# Fitting a minibinder to a Tribolium odorant binding protein

The surface this binder covers on odorant binding protein 2 from Tribolium is mostly helical: a patch of aromatic and aliphatic side chains, bordered by charged residues and the protein's C-terminal tail. The 64-residue minibinder lays its third helix across the patch, while its first helix meets the tail. Structures and outcomes here are all computed, so every verdict reflects a prediction rather than a measured affinity.

Target sequence: MNPITSVILTFLFVFSFGEKESEEALQQIFTELDGPAAELRDQCLEKNSMKVTDLKTYNTSNDIPEKELCFYKCFYEGVEFIDANGNLNVNNMKEIPAISELGDEVLNEITACVEKIGKIRCCGDLRKIEQCYQNITM

Starting binder: RKITLKEKLAENLVKTLKEVEKKKFGDDDVDFLNEEVVKFFSDRMNFFGRIFYLYFIYQFLKSQ

Each round makes substitutions in the parent sequence, meaning the best design so far, and is judged against it.

## The third helix and its flanks

In this binder, round 1's p.Asp31Asn + p.Tyr55Leu is predicted to reduce binding. Binder Tyr55 rests against target Ala37, Phe75, Val79, Phe81 and Ile96, and the shorter leucine misses Ala37 and Phe81. Position 31 makes no lasting contact either way, so a less well filled pocket is the likelier cause.

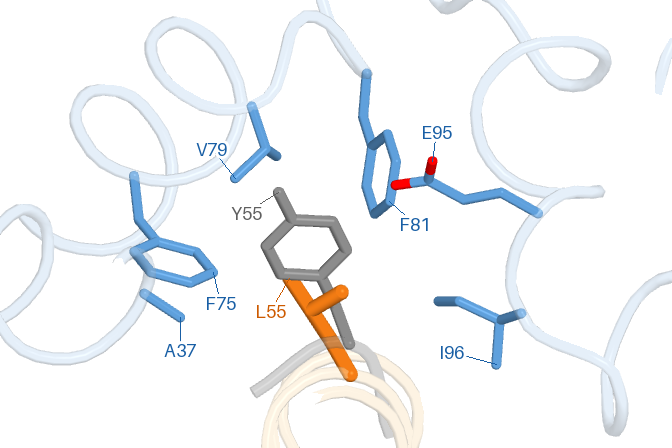
p.Tyr55Leu near target Ala37, Phe75 and Phe81, with the old side chain gray, the new one orange and target residues blue. In every panel, a dashed line is a polar contact in that particular model; the description keeps to bonds found in a majority of the models.

In terms of modelled binding, p.Lys24Arg + p.Phe47Tyr presumably makes the round 2 binder inferior to the parent sequence. The tyrosine still meets target Ile129 and Tyr133, but the backbone hydrogen bond to Tyr133 disappears. Binder Arg24 only grazes target Asn2.

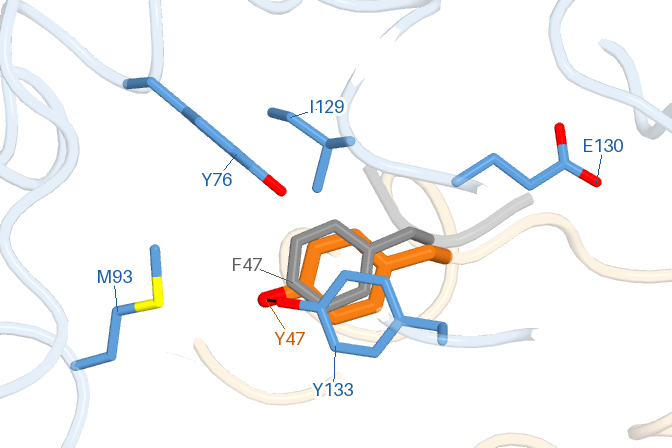
p.Phe47Tyr beside target Ile129 and Tyr133.

The binder bearing p.Thr4Ile + p.Leu5Met, in round 3, is expected to engage the target less tightly than the parent sequence does. Methionine keeps leucine's contacts with target Leu102, Ile110, Tyr133 and Ile136 and adds Val106, while position 4 stays peripheral. The contacts don't explain the drop.

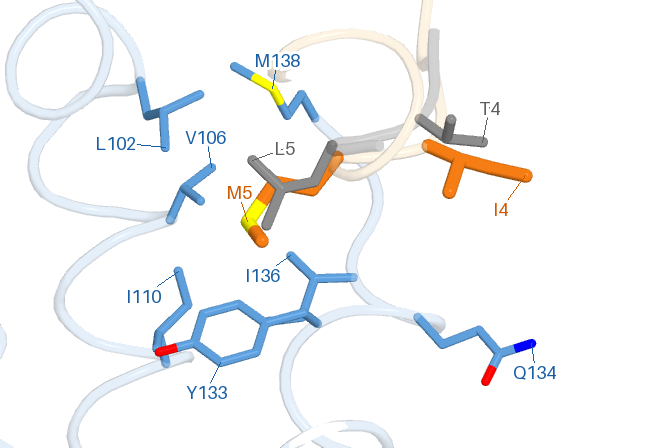
p.Thr4Ile + p.Leu5Met among target Leu102, Val106, Ile110 and Ile136.

The way I read the prediction, round 4's p.Phe41Pro + p.Gln59Ile is a large loss for binding. In the parent sequence, Phe41 lies against target Ser22, Glu23 and Leu26, and Gln59 hydrogen-bonds to target Glu95. The variant cannot be placed reliably. Proline may disrupt the second helix, and isoleucine's side chain cannot hydrogen-bond, so either could contribute.

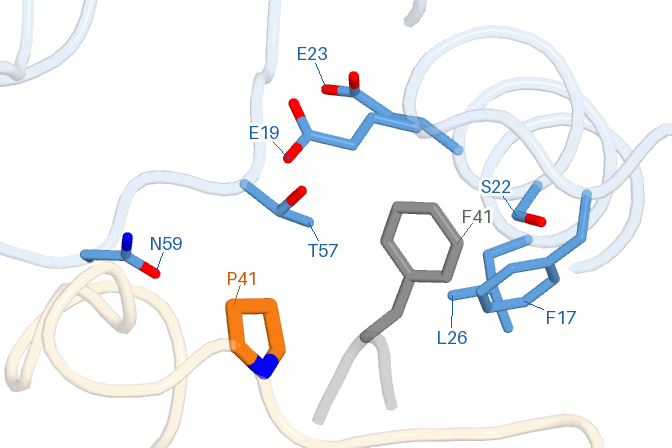
p.Phe41Pro, laid onto the earlier design's pose, near target Ser22, Glu23 and Leu26.

In round 5, the p.Phe41Ile + p.Phe52Met + p.Leu54Phe variant's modelled grip is looser than before. Binder Ile41 only brushes target Leu26. Met52 stays among target Phe71, Tyr72 and Phe75, trading Leu55 for Phe30, and Phe54 adds target Ile96. Losing the rings at 41 and 52 may outweigh those gains.

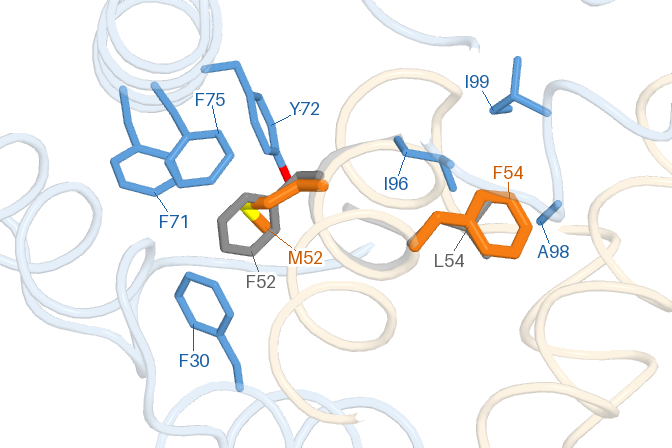
p.Phe52Met + p.Leu54Phe with target Phe71, Tyr72, Phe75 and Ile96.

Against the target, round 6's p.Lys2His + p.Phe47Tyr form is predicted to perform worse than the parent sequence. Binder Tyr47 again lacks the backbone hydrogen bond to target Tyr133, and now loses Ile129 too. Position 2 hardly touches the target. Two setbacks sharing this tyrosine cast suspicion on it, though neither tests it alone.

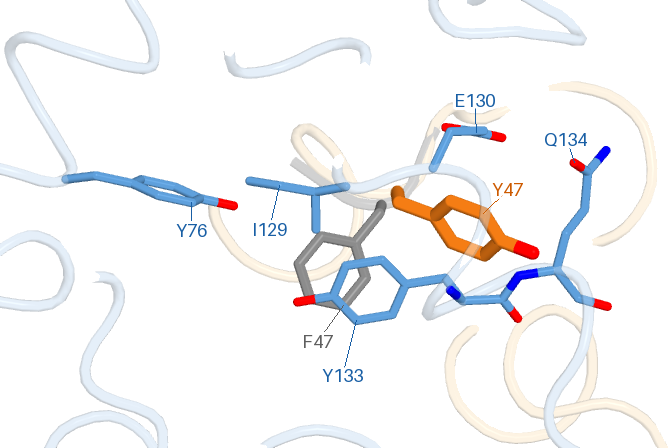
p.Phe47Tyr near target Ile129, Glu130 and Tyr133.

In this binder, round 7's p.Tyr53Met + p.Tyr55Glu lowers predicted binding. Binder Met53 keeps target Phe30 and adds Leu26, but Glu55 gives up target Ala37 and Val79. It also puts a carboxylate among oily side chains, where shedding water is probably costly.

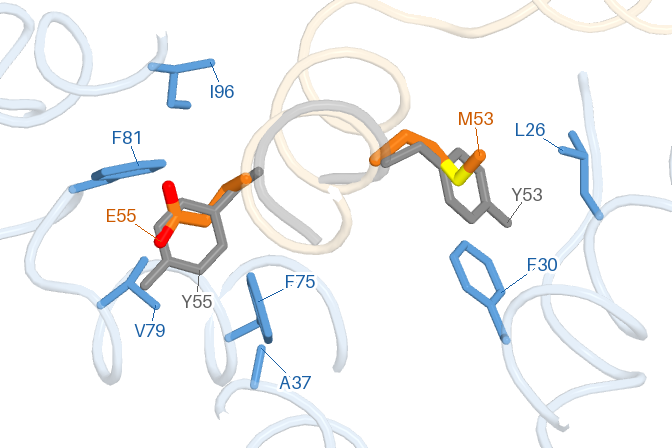
p.Tyr53Met + p.Tyr55Glu with target Leu26, Phe30, Phe75 and Phe81.

For modelled binding, p.Lys24Arg + p.Phe32Arg + p.Phe47Trp presumably leaves the round 8 binder inferior to the parent sequence. Tryptophan preserves phenylalanine's contacts, Arg24 reaches target Ile4, Thr5 and Ile8, and Arg32 finds no partner. Elsewhere, binder Asn46 loses its backbone hydrogen bond to target Tyr58, but no single cause stands out.

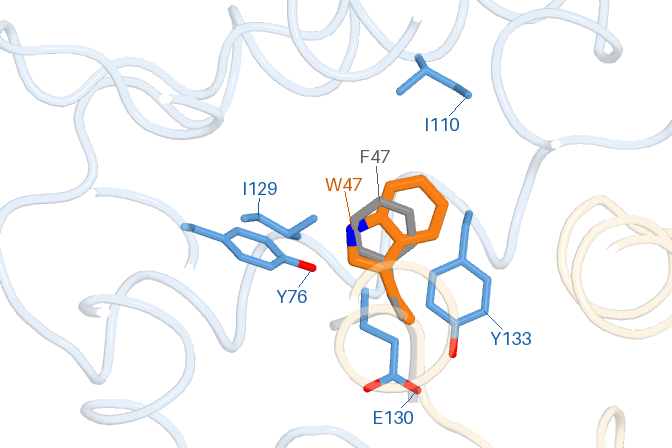
p.Phe47Trp against target Ile129 and Tyr133.

## The first helix and the target's termini

The binder bearing p.Arg1Leu + p.Lys8Val, in round 9, is expected to engage the target about as tightly as the parent sequence does. Valine keeps target Met138 but loses Leu102, and position 1 merely skims Met138. This edge seems tolerant, and the parent sequence stays.

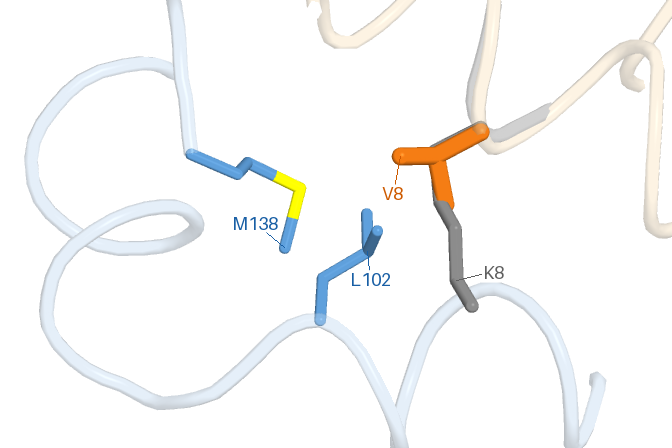
p.Lys8Val beside target Leu102 and Met138.

As I see the prediction, round 10's p.Ile3Val + p.Lys8Glu + p.Phe60Val is a loss for binding. Binder Val3 retains the backbone hydrogen bond to target Met138, and Val60 still touches target Leu33. Glu8 loses target Leu102, but so did the harmless valine, which points instead toward the charge reversal or the smaller side chains at 3 and 60.

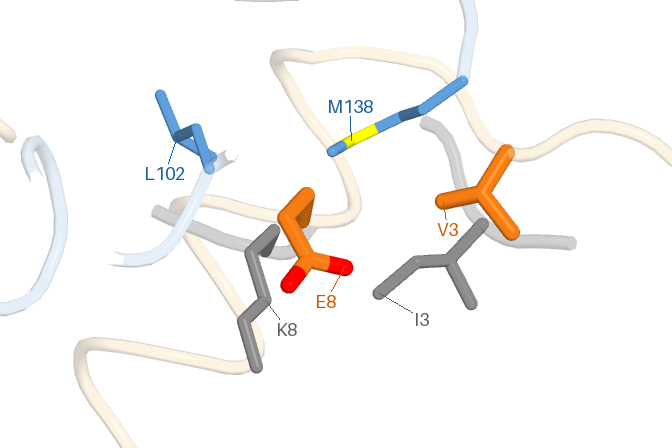
p.Ile3Val + p.Lys8Glu near target Leu102 and Met138.

In round 11, the p.Glu21Ile + p.Phe25Tyr variant's computed grip is tighter than before. Neither original residue holds a lasting contact. Binder Tyr25 now meets target Pro3 and hydrogen-bonds to Glu32, plausibly through its new hydroxyl. Ile21 stays clear of the target, although it could help indirectly. Both substitutions enter the parent sequence.

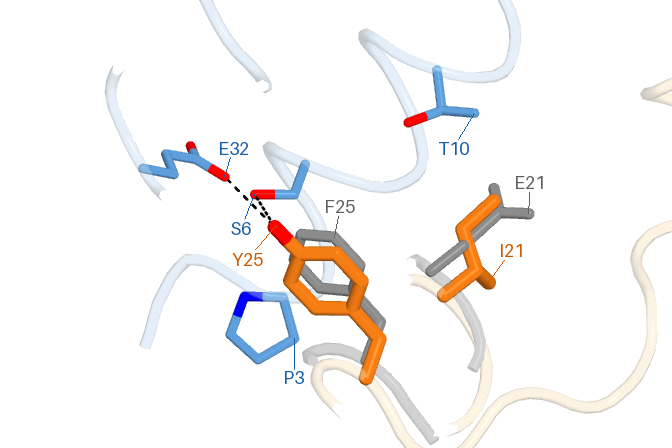
p.Glu21Ile + p.Phe25Tyr near target Pro3 and Glu32.

## Along the third helix and its neighbors

Against the target, round 12's p.Glu36Lys + p.Phe47His + p.Phe56Glu form is predicted to perform better than the parent sequence. Binder Phe56 lay against target Arg41 without answering its charge; glutamate forms a salt bridge there and keeps Phe30 and Ala37. His47 retains target Tyr133 packing and a backbone hydrogen bond to Glu130, while Lys36 gains target Phe17. The salt bridge is an appealing explanation, but the three share the credit and all carry forward.

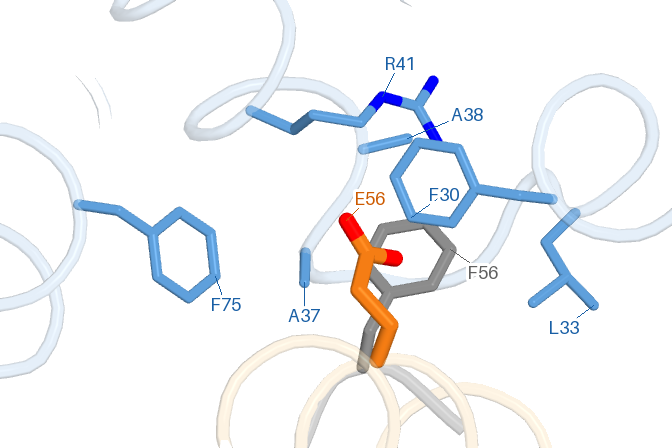
p.Phe56Glu with target Phe30, Ala37 and Arg41.

In this binder, round 13's p.Asn46Ser + p.His47Pro + p.Phe48Leu is expected to weaken binding. Binder Ser46 trades target Ile64 for Ser61 and a backbone hydrogen bond to Tyr58. Leu48 leaves target Ile64 and Leu69 but gains Ile129. Proline has no backbone NH, and the hydrogen bond from position 47 to target Glu130 vanishes, a plausible cost.

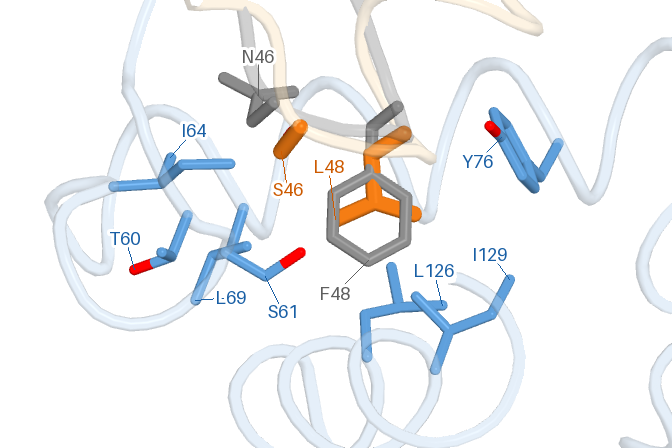
p.Asn46Ser + p.Phe48Leu near target Ser61, Ile64, Tyr76 and Ile129.

In terms of predicted binding, p.Phe40Tyr + p.Phe48Trp + p.Phe60Gln presumably makes the round 14 binder far inferior to the parent sequence. Binder Tyr40 loses target Glu19 and Tyr58. Yet Trp48 reaches target Leu88 and hydrogen-bonds to Ser61, and Gln60 bonds to the backbone of target Leu33 and Asp34. The bulky indole may strain its pocket, but the contacts alone don't account for so large a fall.

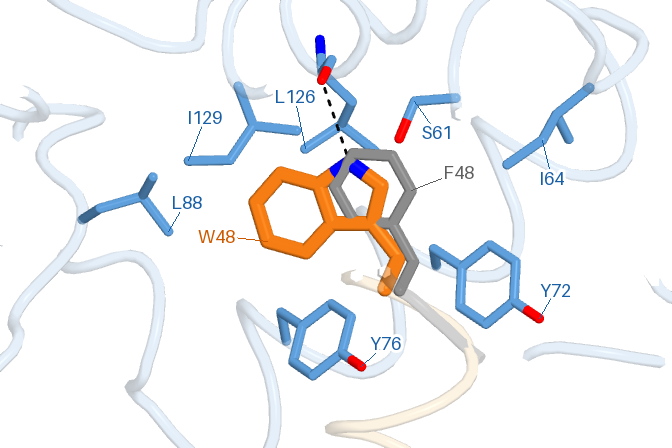
p.Phe48Trp among target Ser61, Tyr76, Leu88 and Leu126.

The binder bearing p.Phe32Leu + p.Tyr53Lys, in round 15, is modelled as engaging the target less tightly than the parent sequence does. Position 32 lets go of target Phe13, and Lys53 keeps target Phe30 but loses Leu26 and Thr57. Both substitutions remove a ring from a largely nonpolar contact, so either may matter.

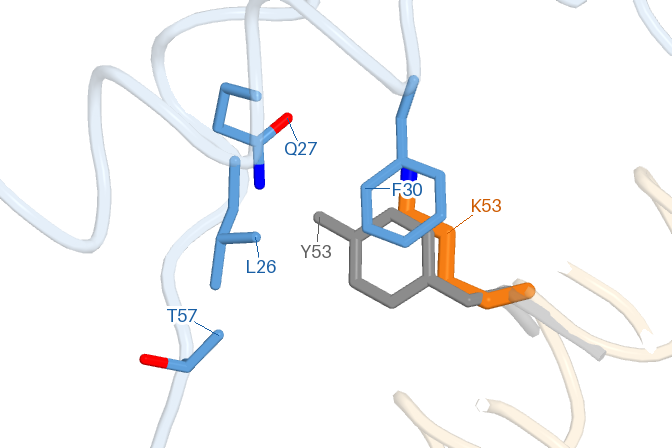
p.Tyr53Lys beside target Leu26, Phe30 and Thr57.

To my eye, round 16's p.Leu33Asp + p.Gly49Trp + p.Tyr55Met is a large predicted loss for binding. Binder Gly49 sat close to target Tyr72, and the far larger tryptophan now presses on target Leu26, Leu55 and Thr57, possibly crowding the interface. Binder Met55 loses target Ala37 and Glu95, while Asp33 makes no lasting contact.

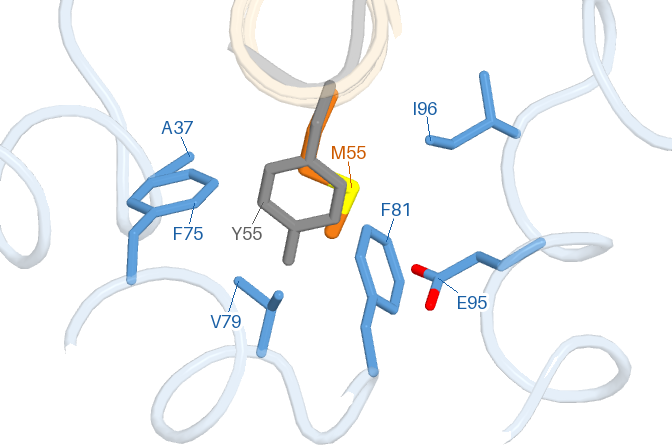
p.Tyr55Met with target Ala37, Phe75, Phe81 and Glu95.

In round 17, the p.Phe48Ile + p.Ile57Ala variant's predicted grip is tighter than before. Binder Ile48 gives up target Ile64 and Leu69, keeps Tyr72, Tyr76 and Leu126, and gains Ile129 and a backbone hydrogen bond to Tyr76. Leucine had those same partners in round 13, so they cannot be the whole story. Trimming position 57 may let the helices settle, as binder Leu17 now meets target Phe30. Both substitutions join the parent sequence.

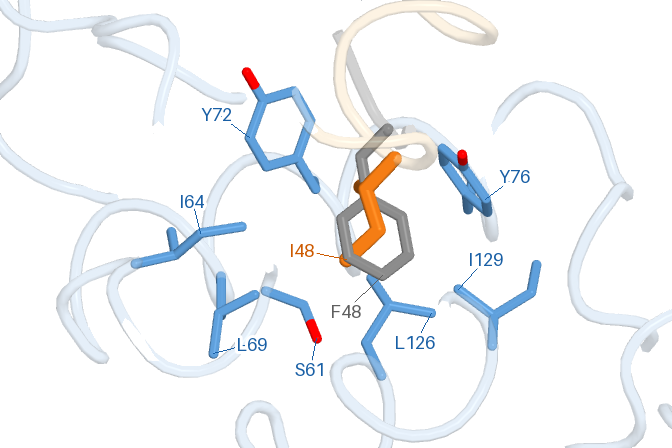
p.Phe48Ile among target Tyr72, Tyr76, Leu126 and Ile129.

Against the target, round 18's p.Ile3Glu + p.Leu54Arg + p.Tyr55Trp form is expected to perform far worse than the parent sequence. Binder Arg54 gains a salt bridge to target Glu101, but Trp55 loses target Phe81. The backbone hydrogen bonds from binder positions 3 and 5 to target Met138 and Ile136 both disappear, suggesting a loosened hold on the tail.

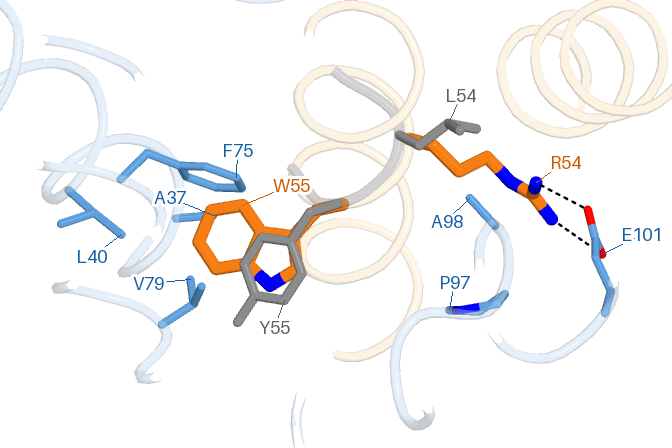
p.Leu54Arg + p.Tyr55Trp near target Phe75, Ala98 and Glu101.

In this binder, round 19's p.Val20Leu + p.Ala57Val reduces predicted binding. The larger side chains make firmer contact, Leu20 with target Leu33 and Val57 with target Phe30. However, binder Leu17 loses Phe30 and Lys24 loses its salt bridge to target Asp34, so the added bulk may displace useful neighbors.

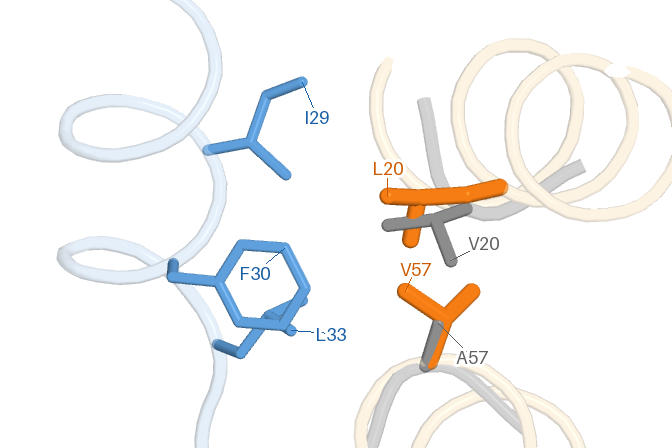
p.Val20Leu + p.Ala57Val near target Phe30 and Leu33.

## What this surface asks of a binder

The best design comes from round 17 and carries p.Glu21Ile + p.Phe25Tyr + p.Glu36Lys + p.Phe47His + p.Phe48Ile + p.Phe56Glu + p.Ile57Ala. Its interface is confidently modelled, and its predicted binding is far better than the starting binder's.

Final binder: RKITLKEKLAENLVKTLKEVIKKKYGDDDVDFLNEKVVKFFSDRMNHIGRIFYLYEAYQFLKSQ

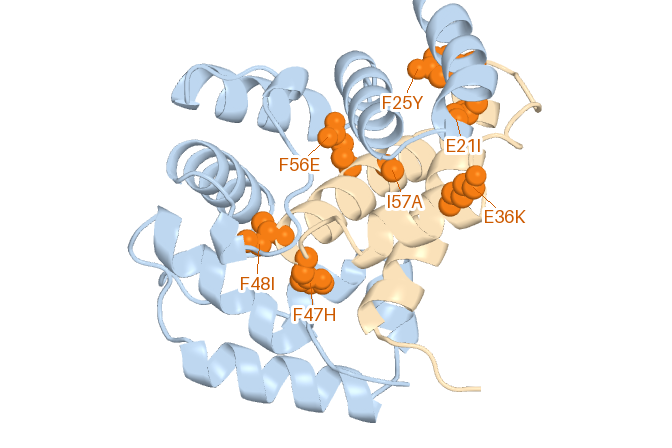
The final complex, with the target pale blue, the binder pale orange and side chains that differ from the start as orange spheres.

The predictions favor a hydrophobic face on the binder's third helix: Ile48 and Ile51 against target Tyr76, Phe52 among target Phe71, Tyr72 and Phe75, Tyr53 on target Phe30, and Tyr55 spanning target Ala37 to Phe81. Every variant replacing binder Tyr55 fares worse, though always with other substitutions alongside.

Around that core, they favor an acid at binder position 56 to pair with target Arg41, histidine at 47 with its backbone bonded to target Glu130, and aromatic rings at 25, 32, 40 and 41. Binder Ile3 and Leu5 hold the target's tail through backbone hydrogen bonds, with Leu5 also supplying nonpolar packing.

The modelled outcomes argue against proline at binder positions 41 and 47, larger rings at 47 and 48, extra bulk at 49 and 57, and charge at 53 or 55. This target appears to reward side chains of the right size and polarity more than it rewards additional contacts.